Researcher: The target is GroES, the co-chaperonin of Mycobacterium tuberculosis, and the binder is a nanobody.

Target sequence: AKVNIKPLEDKILVQANEAETTTASGLVIPDTAKEKPQEGTVVAVGPGRWDEDGEKRIPLDVAEGDTVIYSKYGGTEIKYNGEEYLILSARDVLAVVSK

Starting nanobody: QVQLAESGGGLVQPGGSLRLSCSASGGISEIVLMGWYRQAPGKQRELVASIFVRDGDRTNYADSVKGRFTISRDNVEKRVYLEMNNLKPEDTAVYYCNAKAPLGDYWGQGTQVTVSS

In silico complex, binder last:
Amino acid sequence: AKVNIKPLEDKILVQANEAETTTASGLVIPDTAKEKPQEGTVVAVGPGRWDEDGEKRIPLDVAEGDTVIYSKYGGTEIKYNGEEYLILSARDVLAVVSK
Amino acid sequence: QVQLAESGGGLVQPGGSLRLSCSASGGISEIVLMGWYRQAPGKQRELVASIFVRDGDRTNYADSVKGRFTISRDNVEKRVYLEMNNLKPEDTAVYYCNAKAPLGDYWGQGTQVTVSS
């Protein structure tokens, strides 16, 4: 569904996915950490922060539709039109999952 | 819509001084930085000075104006100033006020500065 939210600066809007354990090495997310990383889908991205001179945007490394692994403790949870989302700084994204 | 109004341009002799002013009005809510750009005939628009209002008024200057120009702002009125001292013929240009917000930026109409004998 379309979400009419425009994140500011380097923020992104993420919707959590249910993680599946895979047989591939390095794709298993440990269950034991109190700060367990989560997997989610990027729903919207901000335009980037202005650079040090204020002339250009600093582009984000993530795009709408990307599957990302992130730490939720850096984000702000929101509800919008009955759905739950997380607003994160792109800096809190740990990895982008390749397809 | 944010609207920017420049003032203070004009004709001045080399070595003279001018003070440009820019005020922001309209639907301003979250300006991140303001600054001045200039464009001489046949040249690309270039940054002259900027001030990051949400970063302790951190300033930046083009190398060609350091020590001669000073940018400052009025915290209450969302107004920015450019003090231009020891002006040179190469400073001749149209000077544009710029305000940047998280989602975009806004430009003034420009004010002509001419430095000539």

Where is the site?

Modeller: It lies in target loops, at K6 to E9, P47, W50, E52 to E55 and R57. Numbering runs sequentially along each chain, with no antibody scheme. All structures and binding effects here are model predictions, so experiments might disagree.

Researcher: Each mutant changes the nanobody and is compared with the reference, the best design so far. Is S50T/L103Y/G104L/D105W harmful or helpful?

Modeller: Harmful, the prediction says. In the reference, S50 hydrogen-bonds to the target's D53 backbone, and L103 rests on target L8 and P47. The mutant cannot be placed reliably. Added bulk may crowd CDR3, but no single mutation can be blamed.

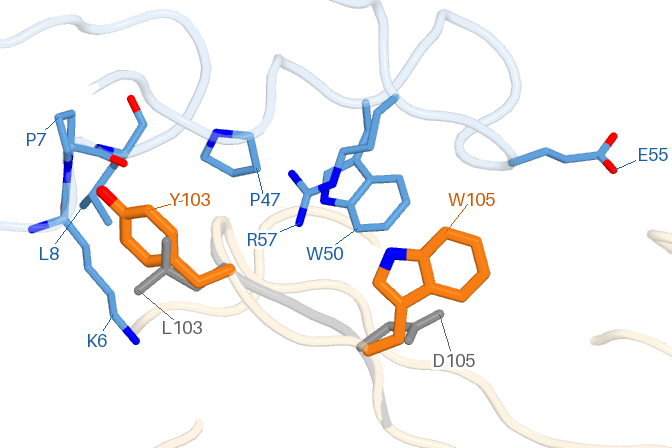
L103Y and D105W, overlaid on the reference pose near target L8, P47 and W50, with old side chains gray, new ones orange and target residues blue. Here and below, any dashes link polar atoms that lie close in one sampled model; the discussion ignores those that don't recur across predictions.

Researcher: Does S50K/R54N/K100Y/L103Y strengthen the hold on the target?

Modeller: No, predicted binding weakens, and the pose is uncertain. The mutations remove R54's salt bridge to target E9 and replace K100, which lies against target W50 and G54. Either loss could matter.

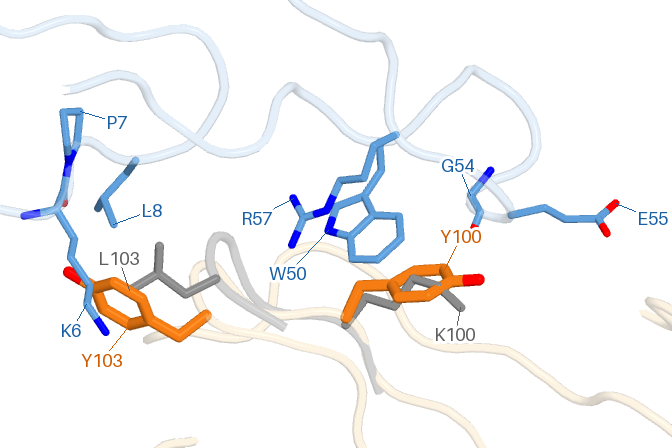
L103Y and K100Y, overlaid on the reference pose near target L8, W50 and G54.

Researcher: True or false: L103F and the reference bind about equally.

Modeller: False; the mutant is predicted to bind far better. This CDR3 residue keeps target L8 and P47 and now reaches K6, probably because a flat ring covers more nonpolar surface. Binder Y37 and K100 also gain contact with target E55, although the salt bridge to E9 goes. F103 is carried forward.

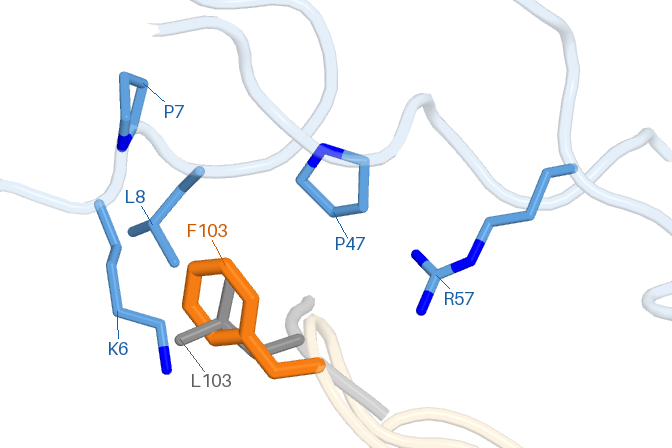
L103F beside target K6, L8 and P47.

Researcher: With L33Y/S50D/K100E/A101Y, would the complex be more or less stable?

Modeller: Much less stable, as modelled, with no dependable pose. L33 and K100 both lie on target W50 and G54 in the reference. The new acids could be repelled by target D53 and E55, and the tyrosines may not fit.

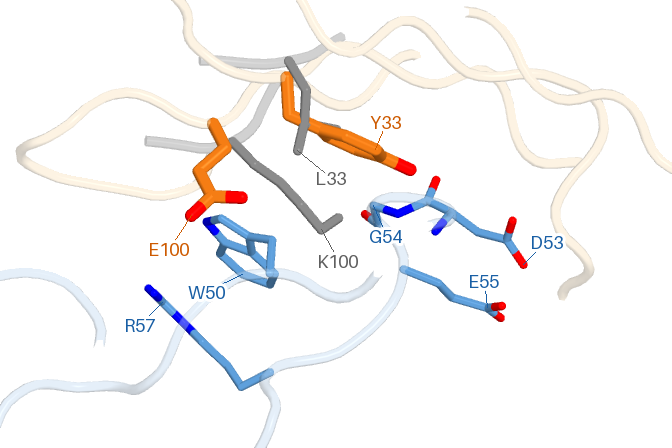
K100E and L33Y, overlaid on the reference pose near target W50, D53 and E55.

Researcher: Tell me whether V32L/F52I improves affinity.

Modeller: No, predicted affinity drops sharply. V32 in CDR1 only grazes target W50, while F52 in CDR2 covers target E52 to G54. Losing that ring may matter in this background, but the mutant's placement is too uncertain to tell.

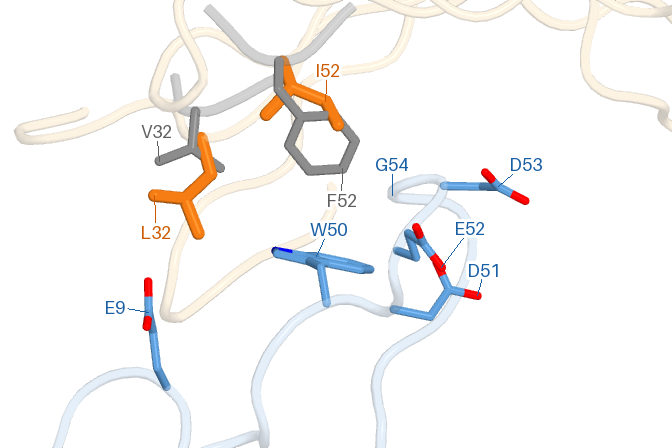
F52I and V32L near target W50 and E52 to G54.

Researcher: Does L33I/P102Y retain, exceed or fall short of the reference's binding?

Modeller: It exceeds it in the prediction. I33 keeps leucine's contacts with target W50 and G54. Y102 keeps proline's contact with target L8 and backbone hydrogen bond to R57, and extends to E9. That reach may help, though neither mutation is isolated. Both enter the reference.

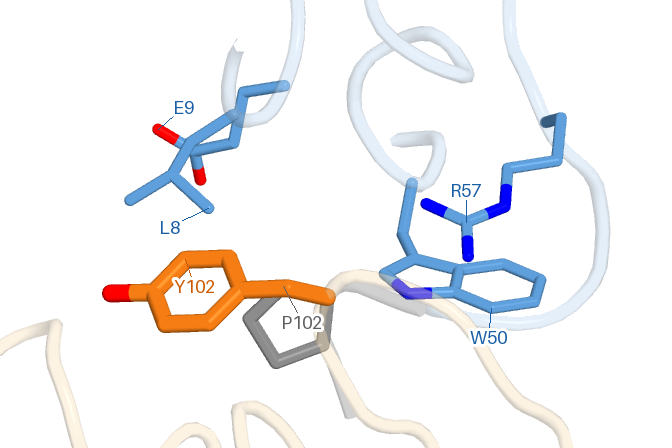
P102Y beside target L8, E9 and R57.

Researcher: Is F52Y/Y102N helpful or harmful?

Modeller: Very harmful, by the prediction. Y52 gains hydrogen bonds to the target backbone at D51 and G54 but leaves D53. The smaller N102 loses target E9, and binder N60 loses its bond to D53. The new bonds apparently do not make up for what goes.

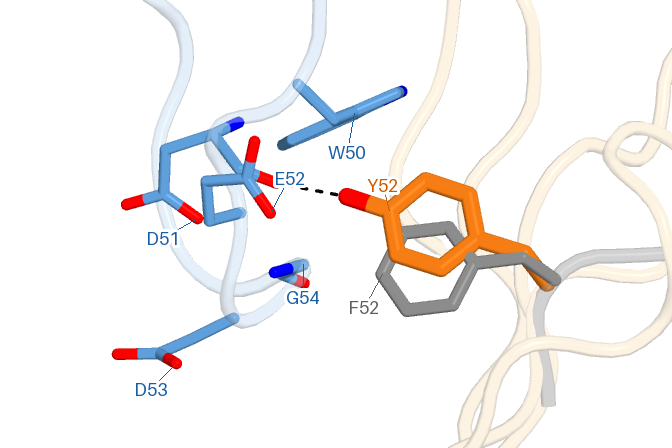
F52Y beside target D51, D53 and G54.

Researcher: Does R54K strengthen binding?

Modeller: No, predicted binding stays roughly where it is. In this reference neither arginine nor lysine at this CDR2 position holds a steady target contact, and the charge is unchanged. R54 stays.

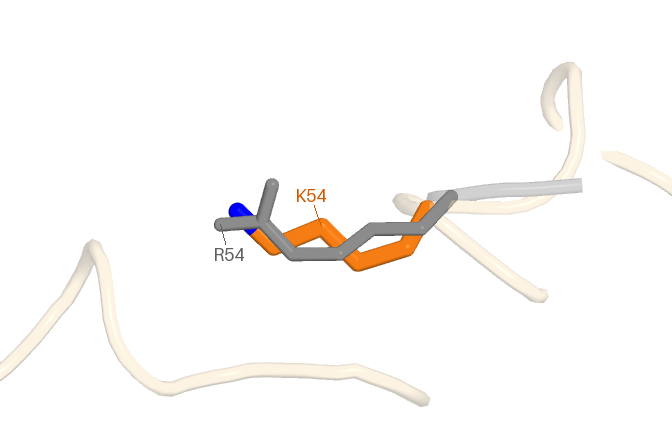
R54K, with no target residue close enough to draw.

Researcher: S50R/R58H/K100S/G104W binds about as well as the reference. True or false?

Modeller: False; it is expected to bind far worse, and no clear pose emerges. R58 normally hydrogen-bonds to the target's E52 backbone, and K100 spans target W50, G54 and E55. Shorter replacements may not reach, while tryptophan may need more room than glycine leaves.

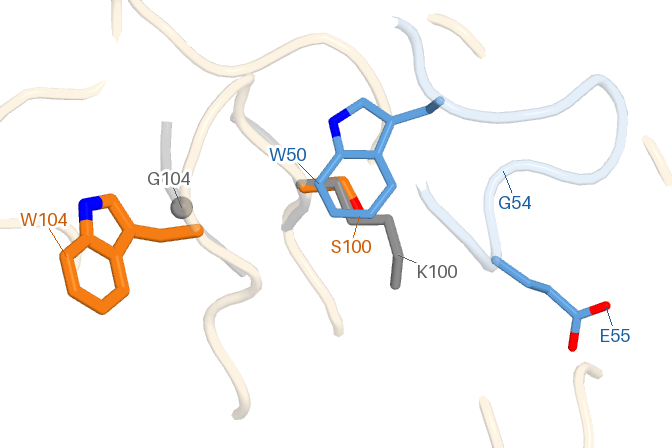
G104W and K100S, overlaid on the reference pose near target W50, G54 and E55.

Researcher: Would K100H/G104I make the complex more or less stable?

Modeller: Far less stable in the model, which cannot settle on a placement. Histidine lacks lysine's long, positively charged arm beside acidic target E55. Isoleucine could also strain CDR3 where glycine skims target W50 and R57. The two effects cannot be separated.

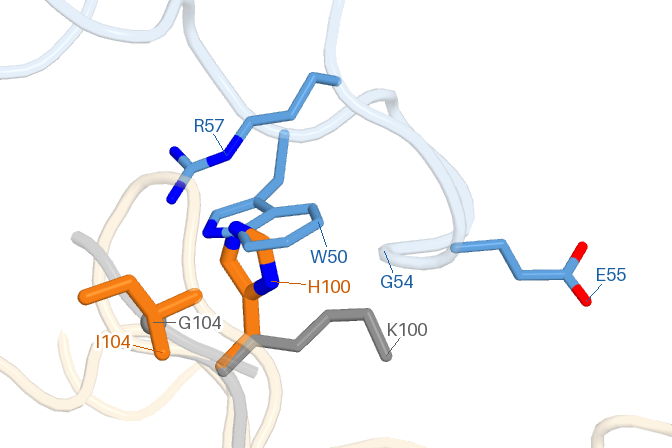
K100H and G104I, overlaid on the reference pose near target W50, E55 and R57.

Researcher: Does affinity improve with S50N/F103I/G104F/D105Y?

Modeller: No, computed affinity falls steeply, and the binding mode is unresolved. The mutant gives up the ring lying on target K6, L8 and P47, and replaces D105, which touches target W50. The two new rings may also crowd the loop.

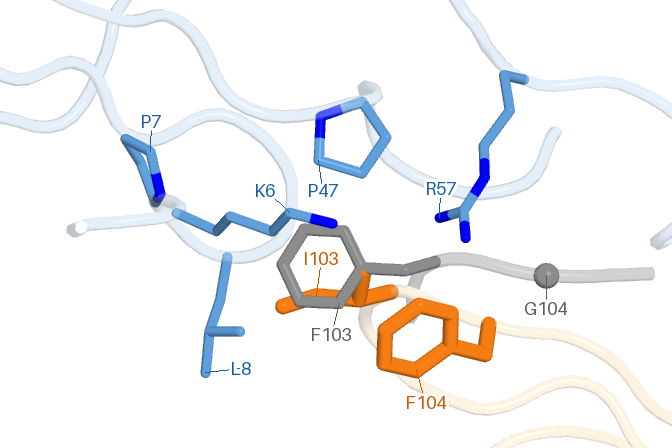
F103I and G104F near target K6, L8 and P47.

Researcher: Determine whether R58Y/Y102E retains, exceeds or falls short of the reference's binding.

Modeller: It is predicted to fall far short, without a trustworthy pose. Glutamate replaces the ring against target L8 and E9, where like charges could repel. Losing R58 also removes a positive charge near target E52.

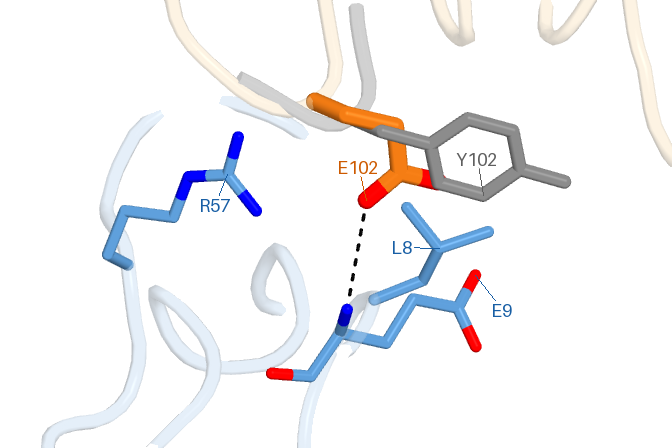
Y102E near target L8, E9 and R57.

Researcher: Is A101Q harmful or helpful?

Modeller: Neither, apparently, in the model. This CDR3 residue keeps its hydrogen bond to target W50 and drops the one to R57, while a few contacts appear elsewhere. It binds through its backbone, which may explain why the side chain matters little. A101 stays.

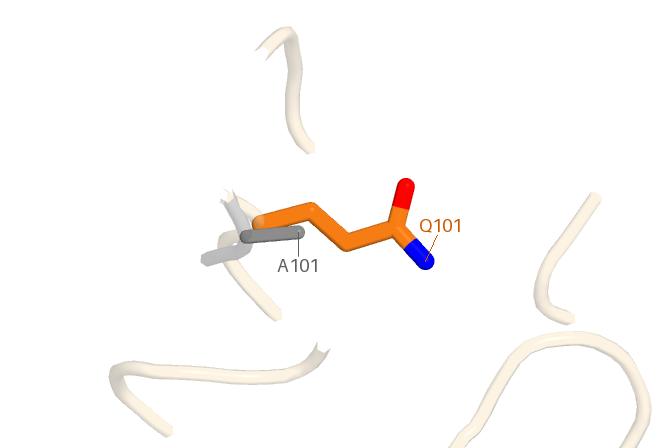
A101Q, with no target residue close enough to draw.

Researcher: Does V32L/F52I/A101Q/G104D strengthen the hold?

Modeller: Yes, predicted binding strengthens, and this becomes the reference. L32 and I52 touch the target only lightly, Q101 keeps the bond to target W50, and D104 skims target W50 and R57 as glycine does. Binder R54 regains its salt bridge to target E9, and F103 gains a backbone hydrogen bond to target R57. Aspartate might suit that nearby arginine, but it is not isolated. V32L/F52I fares badly in the earlier background, so context seems to matter, and the contacts do not fully explain why.

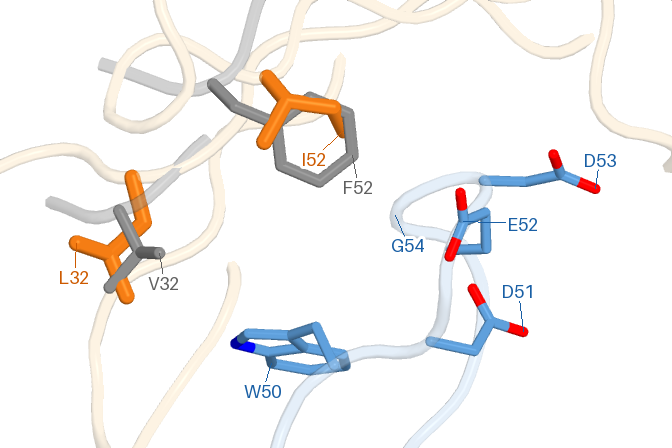
F52I and V32L near target W50 and E52 to G54.

Researcher: True or false: I33F/F103W and the reference bind about equally.

Modeller: False; the mutant is predicted to bind worse. F33 adds target D53. W103 reaches target V45 and G46 and bonds to the P7 backbone, but leaves L8. Binder Y37 and K100 lose target E55, and S50 loses its bond to D53. The larger rings may shift the whole fit.

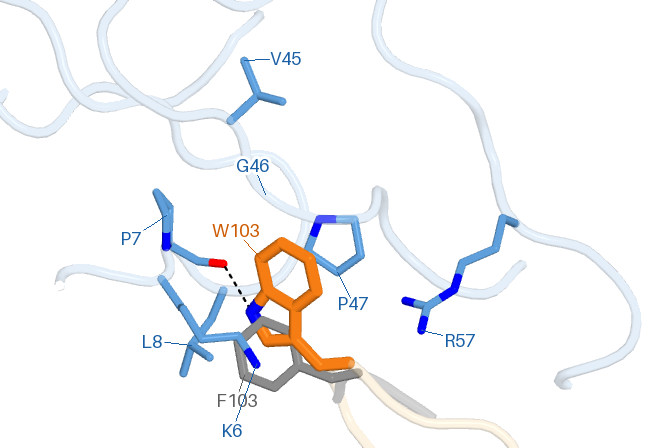
F103W beside target P7, L8, V45 and P47.

Researcher: With I52F/Q101R/Y102P/F103L, is the complex more or less stable?

Modeller: Less stable, as computed. F52 sits more firmly on target E52 to G54, and R101 keeps the backbone bond to W50. But P102 loses target E9, L103 loses K6 and P7, and binder R54's salt bridge disappears. The missing CDR3 rings are a plausible cause.

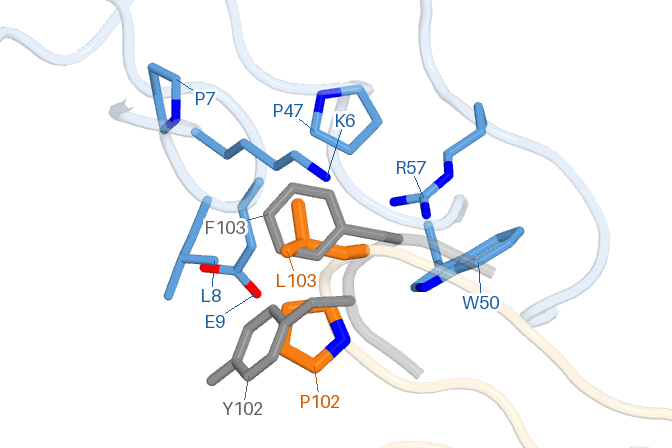
F103L and Y102P near target K6 to E9 and P47.

Researcher: Tell me whether R58K/Y102P/F103L/D105E improves affinity.

Modeller: No, predicted affinity drops a long way. K58 trades a hydrogen bond to target E52's backbone for a salt bridge with that residue, and E105 still touches target W50. P102 again loses target E9, and L103 loses P7. The contacts do not explain the size of the drop.

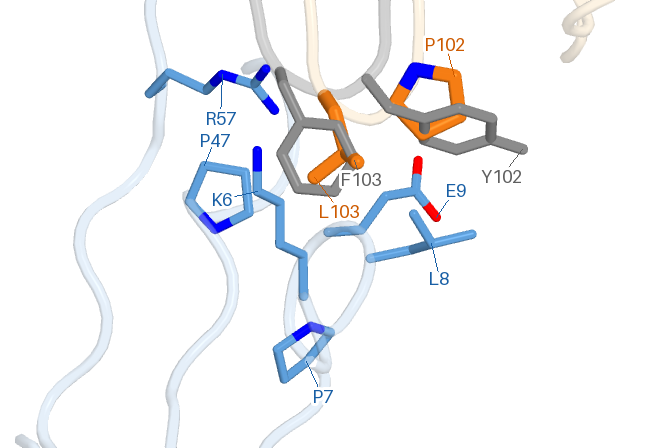
F103L and Y102P near target P7, L8 and E9.

Researcher: Which design is best overall?

Modeller: The one carrying V32L/L33I/F52I/A101Q/P102Y/L103F/G104D. It is predicted to bind far better than the start, with a confidently modelled interface.

Final nanobody: QVQLAESGGGLVQPGGSLRLSCSASGGISEILIMGWYRQAPGKQRELVASIIVRDGDRTNYADSVKGRFTISRDNVEKRVYLEMNNLKPEDTAVYYCNAKQYFDDYWGQGTQVTVSS

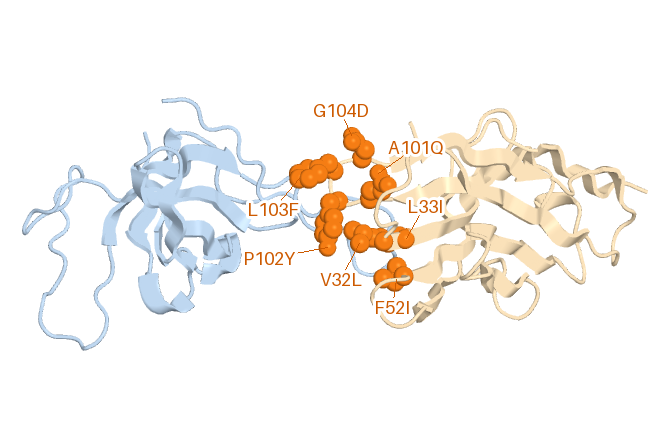
The whole final complex, with the target pale blue, the binder pale orange and side chains that differ from the start as orange spheres.

Researcher: What does this target want from a binder?

Modeller: The predictions favor aromatic rings in CDR3. Phenylalanine at 103, over target K6 to L8 and P47, has the clearest support, since its gain appears alone. Tyrosine at 102, against target L8 and E9, is supported only in combinations. Both bond to target R57 through their backbones, as 101 does to W50, where alanine and glutamine serve about equally.

Around target W50 and G54, the predictions favor an aliphatic residue at 33 and lysine at 100, with D105 also touching W50. Binder S50 and R58 hydrogen-bond to the backbone of the target's acidic loop, and framework Y37 and L47 rest on target E55. Binder R54 pairs with target E9, though that contact comes and goes.

They disfavor replacing S50 or K100, putting bulky nonpolar residues at 104, placing acids at 100 or 102, and enlarging 33 and 103 together. Those warnings all come from mutants with several mutations, so they are tentative for any one position.